Client: The target is DNA gyrase from Actinomycetota, possibly a single domain: MEERKNVYLSLHKSFVREGIEYTDRATGEARTFNSATLPKGTVVDGMDVGGYEFSPMFVNESRFKGADFRDIPLLANREVWLRKTVMGPDGQPELDEDGRTVKDTVKVMPAQLKEAVDAGRSRYLAERAEHARQASRAAEHEAPRAQRSVER

The starting minibinder is: DKEDERFAEMISEALSIAKNVFDDKEEQKIFMQNLLADFLVGISKSEEAEKRFLKMVDKALDEFDRRR

Consultant: All structures and binding outcomes here are computed predictions, untested by experiment.

Client: Assume V21Y/L54F/R68W is introduced into the binder. Is binding predicted to drop?

Consultant: Yes, it is predicted to drop below the starting design, our reference until something improves on it. Binder V21, in helix 1, rests against target Y22 and F33, where tyrosine may be too bulky. Binder L54 only grazes target R78, and binder R68 has no steady contact. The variant cannot be placed reliably, and this trial singles out no substitution.

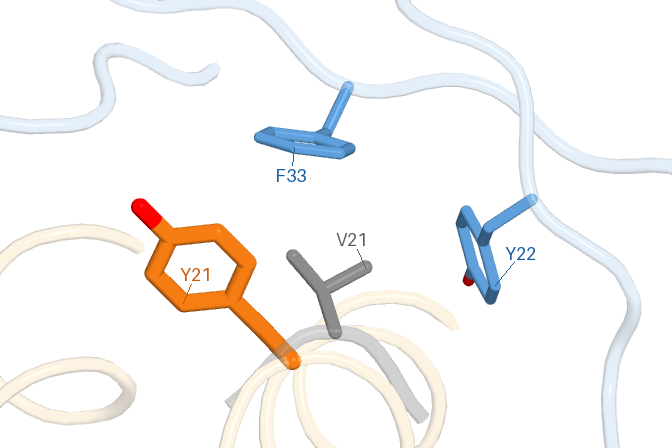
V21Y is shown near target Y22 and F33, with the old side chain gray, the new one orange and target residues blue. In every panel, a dashed line is a polar contact in that particular model; the text goes by what most predictions agree on, which may be fewer bonds.

Client: Should V41I be considered a downgrade from the reference?

Consultant: No, it is predicted to be a lateral move. Binder V41, in helix 2, touches target N6 and P73. Isoleucine keeps both and reaches target L74, without evident benefit, so valine stays.

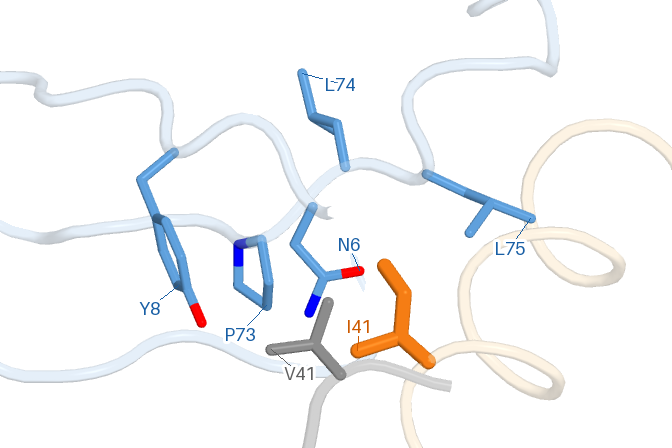
V41I is shown with target N6, P73 and L74.

Client: Does I17W/L35I/R68W gain or lose affinity?

Consultant: It loses predicted affinity. Binder I17 lies against target Y22 and F33, its backbone hydrogen-bonding to that tyrosine, while binder L35 meets target M57. Binder R68 has no lasting partner. Tryptophan at 17 could crowd the aromatic pair, but without a dependable model the cause stays open.

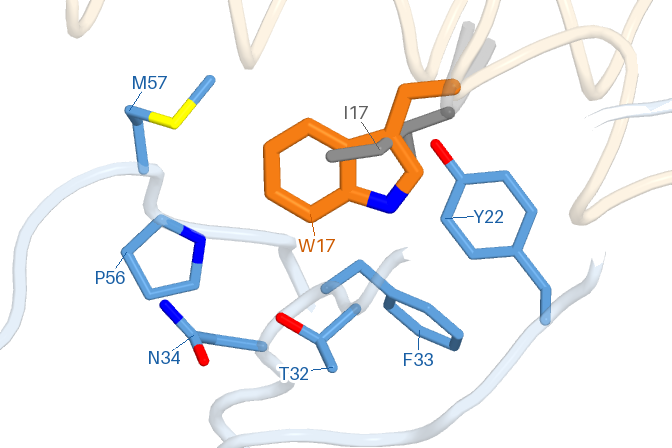
I17W is shown with target Y22, F33 and M57.

Client: Following N20F, how does the binder compare with the reference?

Consultant: It is predicted to bind worse. Binder N20, in helix 1, nestles against target Y22, D24 and R25 and hydrogen-bonds to that arginine's backbone. The new contacts are uncertain, but a phenyl ring cannot make that bond, which may contribute.

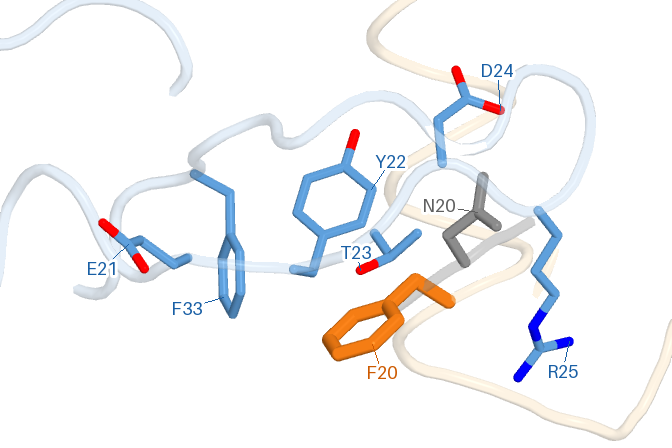
N20F is shown with target Y22, D24 and R25.

Client: Determine whether binding rises after N20D.

Consultant: No, predicted binding falls. Aspartate keeps asparagine's size but gives up its hydrogen-bond donor and brings negative charge near target D24. Either might hurt in this sequence, though no trustworthy complex emerges to show it.

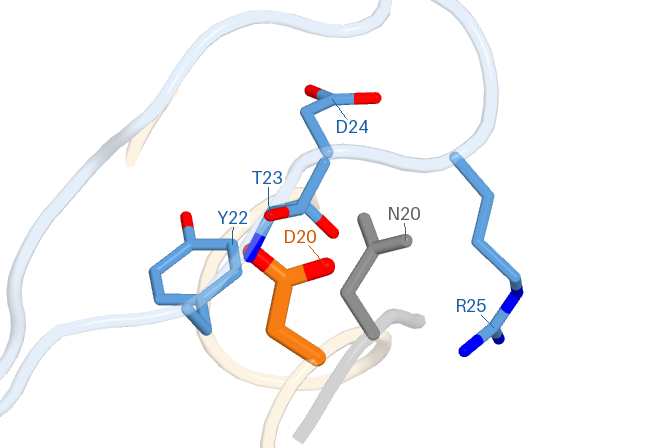
N20D is overlaid on the reference pose near target Y22, D24 and R25.

Client: My colleague thinks V21Y alone binds more poorly than the reference. Is that true?

Consultant: Yes, the prediction agrees with your colleague. This substitution is enough to hurt without its partners from the first trial. The tyrosine's placement is unresolved, but the space beside target Y22 and F33 plausibly suits compact valine better.

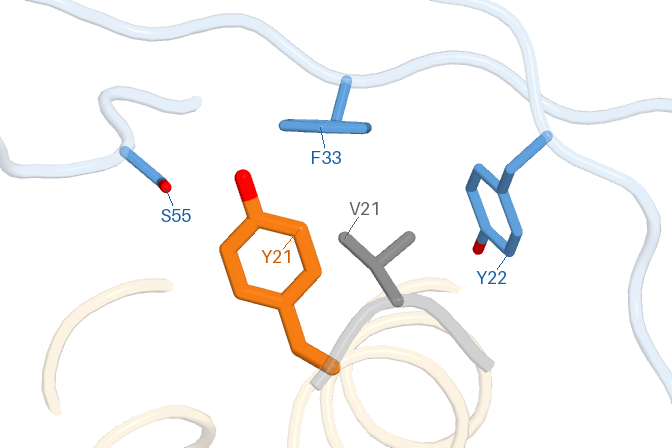
V21Y is shown with target Y22, F33 and S55.

Client: Suppose S16Y/D38W/V41M is introduced. Is binding expected to drop?

Consultant: Yes, a drop is expected. Binder S16 hydrogen-bonds to target Y22 and D24, binder D38 bonds to the backbone of target M57, and binder V41 meets target N6 and P73. Enlarging all three may disrupt these close fits, but the variant has no convincing bound arrangement to inspect.

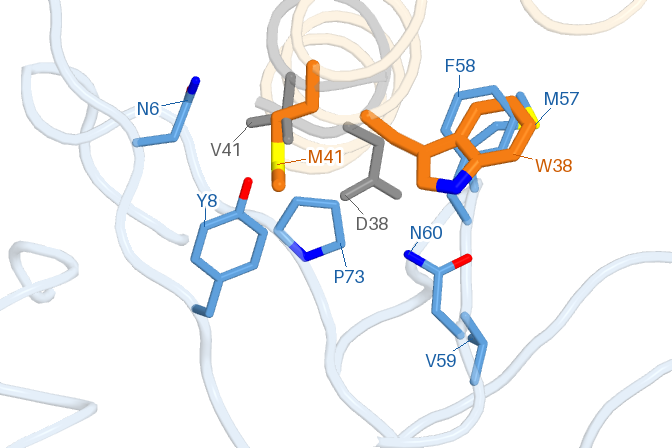
D38W and V41M are overlaid on the reference pose near target N6, M57, F58 and P73.

Client: We would like to know whether N20Y counts as a downgrade.

Consultant: Yes, it is a predicted downgrade. As with phenylalanine, the new contacts cannot be assigned. Together these trials suggest that a large ring fits poorly where binder N20 approaches the backbone of target R25, even when it carries a hydroxyl.

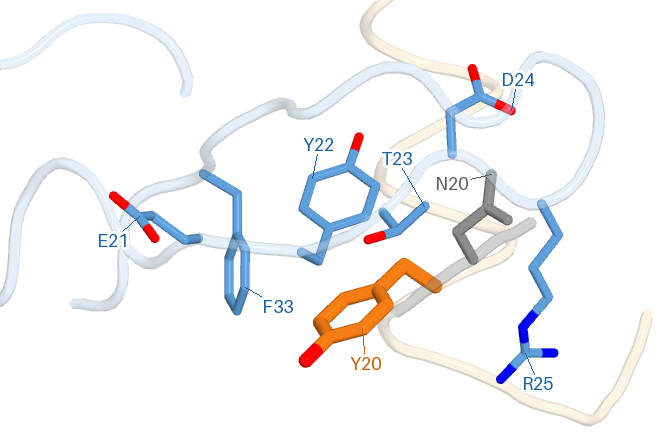
N20Y is shown with target Y22, D24 and R25.

Client: Explain whether M10A/A14V/L40A gains or loses affinity.

Consultant: It is computed to lose affinity. Binder M10 leans on target F58, binder L40 lies against target R4 and L75, and binder A14 just brushes target M57. The new alanines remove nonpolar surface, while valine adds branching that helices tend to disfavor. Either could matter, and the modeling leaves the geometry unsettled.

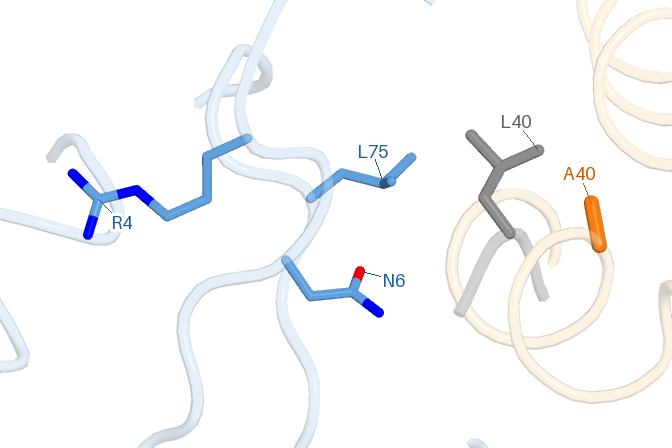
L40A is shown with target R4, N6 and L75.

Client: After N20F/N34G/L54K, how does binding compare with the reference?

Consultant: It is predicted to be weaker. Binder N34, in helix 2, rests on target W81 and hydrogen-bonds to its backbone, and glycine removes that side chain. Lysine at 54 puts positive charge near target R78. No reliable pose results, and since N20F is unfavorable alone, the other substitutions cannot be judged.

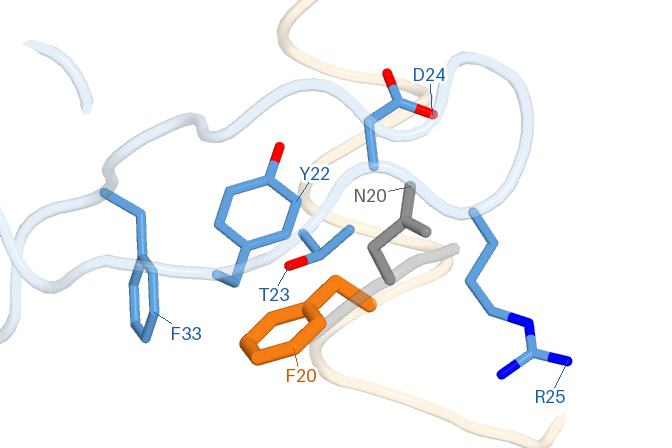
N20F is shown with target Y22, D24, R25 and F33.

Client: Determine whether E13L raises binding.

Consultant: No, predicted binding stays flat. Binder E13, in helix 1, touches target M57. Leucine retains that contact and adds one with target R31, so the charge appears dispensable here. The reference is unchanged.

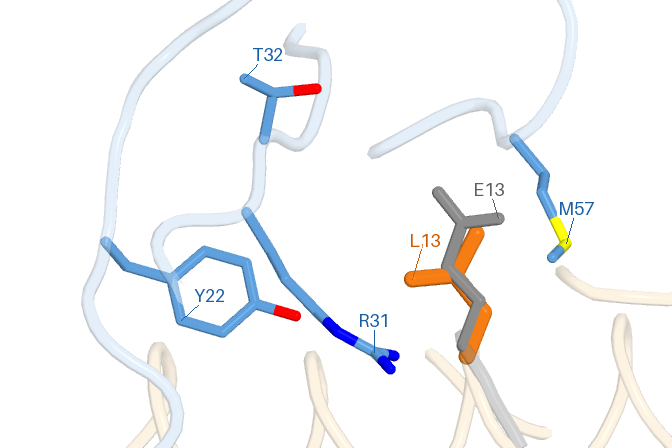
E13L is shown with target R31 and M57.

Client: Is it true, as my colleague suspects, that V41A binds more poorly than the reference?

Consultant: No, it is predicted to bind more strongly. Where valine touches target N6 and P73, alanine contacts target P73, L74 and L75, and its backbone hydrogen-bonds to target N6. The smaller side chain may let helix 2 settle closer. Isoleucine also reaches target L74 without a gain, so that contact alone is an unlikely explanation. V41A is carried forward as the new reference.

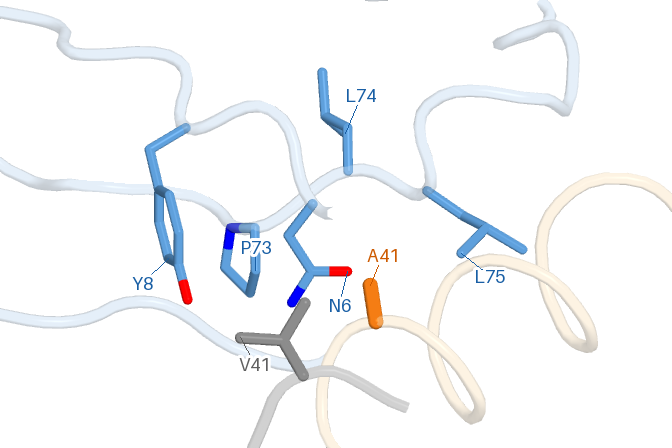
V41A is shown with target N6, P73, L74 and L75.

Client: Assume M10Y/K19Y/D38N is added. Does predicted binding drop?

Consultant: No, it is predicted to stay level. Binder Y10 keeps methionine's contact with target F58. Binder Y19 preserves a backbone hydrogen bond to target R25 and now also lies against it. In this reference, binder D38 touches target P56 and M57, whereas asparagine bonds to the backbones of target M57, F58 and P73.

Binder A37 also gains a backbone bond to target L75, but binder I30 and F39 lose contact with target T105 and M57, respectively. The gains and losses may cancel, and these substitutions are not kept.

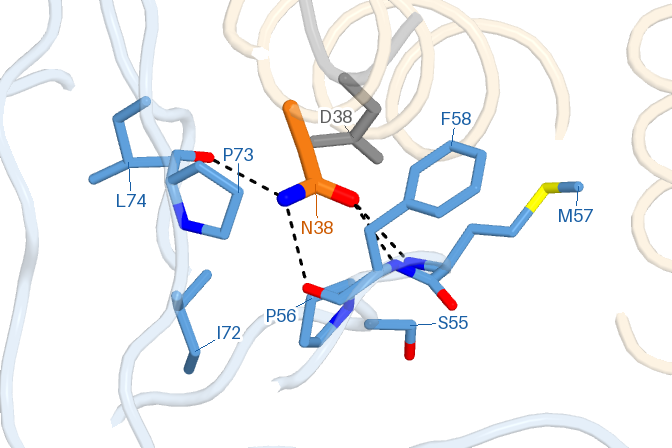
D38N is shown with target P56, M57, F58 and P73.

Client: Should we regard E13L/F22S/G42Y as a downgrade?

Consultant: Yes, a large downgrade is predicted. Binder F22, in a loop, only skims target S55, and binder G42, in helix 2, hardly reaches target F58. Such light contacts do not explain the loss, and the variant's position is uncertain. E13L is neutral in its earlier trial, so suspicion falls on the others: serine might loosen the binder's own packing, or tyrosine might lack room.

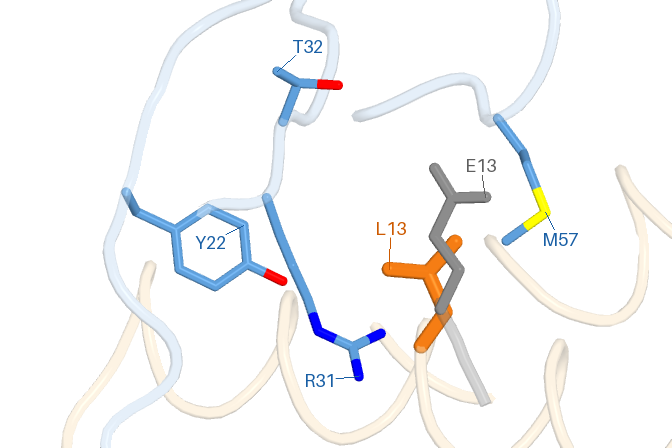
E13L is shown with target Y22, R31 and M57.

Client: Explain whether K19Q/Q33L/N34F gains or loses affinity against the reference.

Consultant: It loses a great deal of predicted affinity. Binder Q33 and N34 both lie against target W81, and phenylalanine cannot reproduce asparagine's bond to that residue's backbone. Binder K19 bonds to target R25 through its own backbone, which glutamine could also do. N34F is therefore a plausible cause, but it is not isolated, and no credible complex supports the inference.

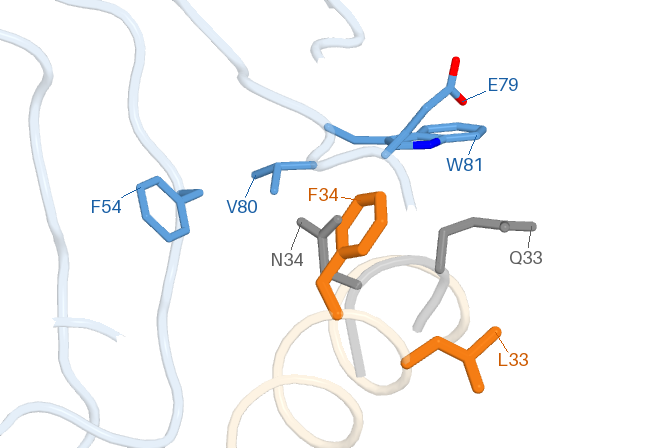
N34F and Q33L are overlaid on the reference pose near target E79, V80 and W81.

Client: Following N20D/Q33N/L35R, how does the binder compare with the reference?

Consultant: It is predicted to bind far better and becomes the new reference. Like asparagine, binder D20 touches target Y22 and D24 and bonds to the backbone of target R25. It adds a salt bridge with that arginine, despite the like charge of target D24 nearby. Binder N33 keeps glutamine's contact with target W81 and adds hydrogen bonds to target R78 and the backbone of target E79. Binder R35 lies against target M57, which leucine scarcely reaches in the previous reference.

Elsewhere, binder L61 meets target W81, while binder A41 loses contact with target P73 and L74. N20D alone is unfavorable in the starting design, so its effect may depend on the accompanying substitutions, including V41A. No single one can take the credit.

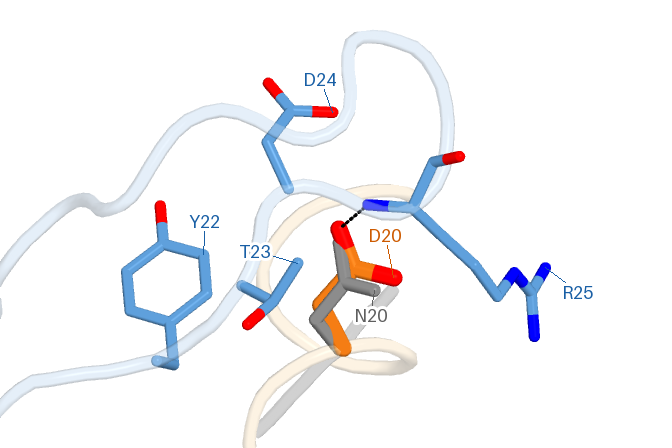
N20D is shown with target Y22, D24 and R25.

Client: Which design is best overall?

Consultant: The N20D/Q33N/L35R/V41A variant, which has a confidently modeled interface and is predicted to bind far better than the start. Its sequence is: DKEDERFAEMISEALSIAKDVFDDKEEQKIFMNNRLADFLAGISKSEEAEKRFLKMVDKALDEFDRRR

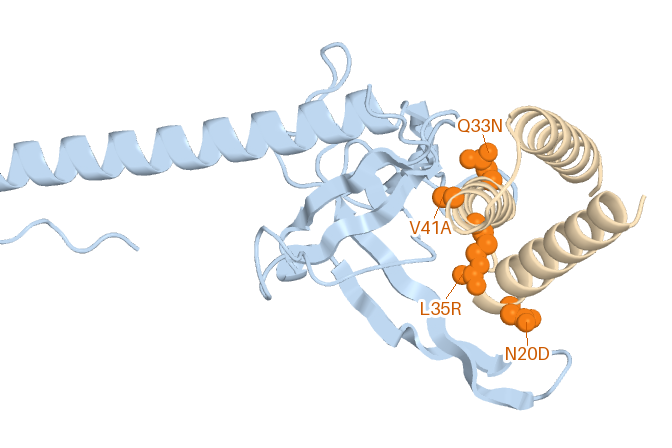
The final complex is shown with the target pale blue, the binder pale orange and side chains that differ from the start as orange spheres.

Client: What does this target want from a binder?

Consultant: On binder helix 1, the predictions favor aliphatic I17 and V21 against the aromatic patch of target Y22 and F33, and a short polar residue at 20 that reaches the backbone of target R25. Aspartate is favored there only in combination with Q33N/L35R/V41A.

On helix 2, they favor short hydrogen-bonding side chains at binder 33, 34 and 38, facing the backbones of target E79, W81 and M57, respectively, and a small alanine at 41 near target N6. Around these, binder I30 rests on target W81, binder R35 and F39 on target M57, and binder A37 and L40 on target L75. Binder E13, E27 and D58 form modeled salt bridges with target R31, R83 and R78, respectively, though no trial establishes their value.

The predictions argue against aromatic rings at binder 20 and tyrosine at 21. Less firmly, because the evidence comes from combined substitutions, they discourage bulky rings at 17, 38 and 42, losing asparagine at 34, and trimming binder F22 or L40. Extra contacts alone do not guarantee better predicted binding.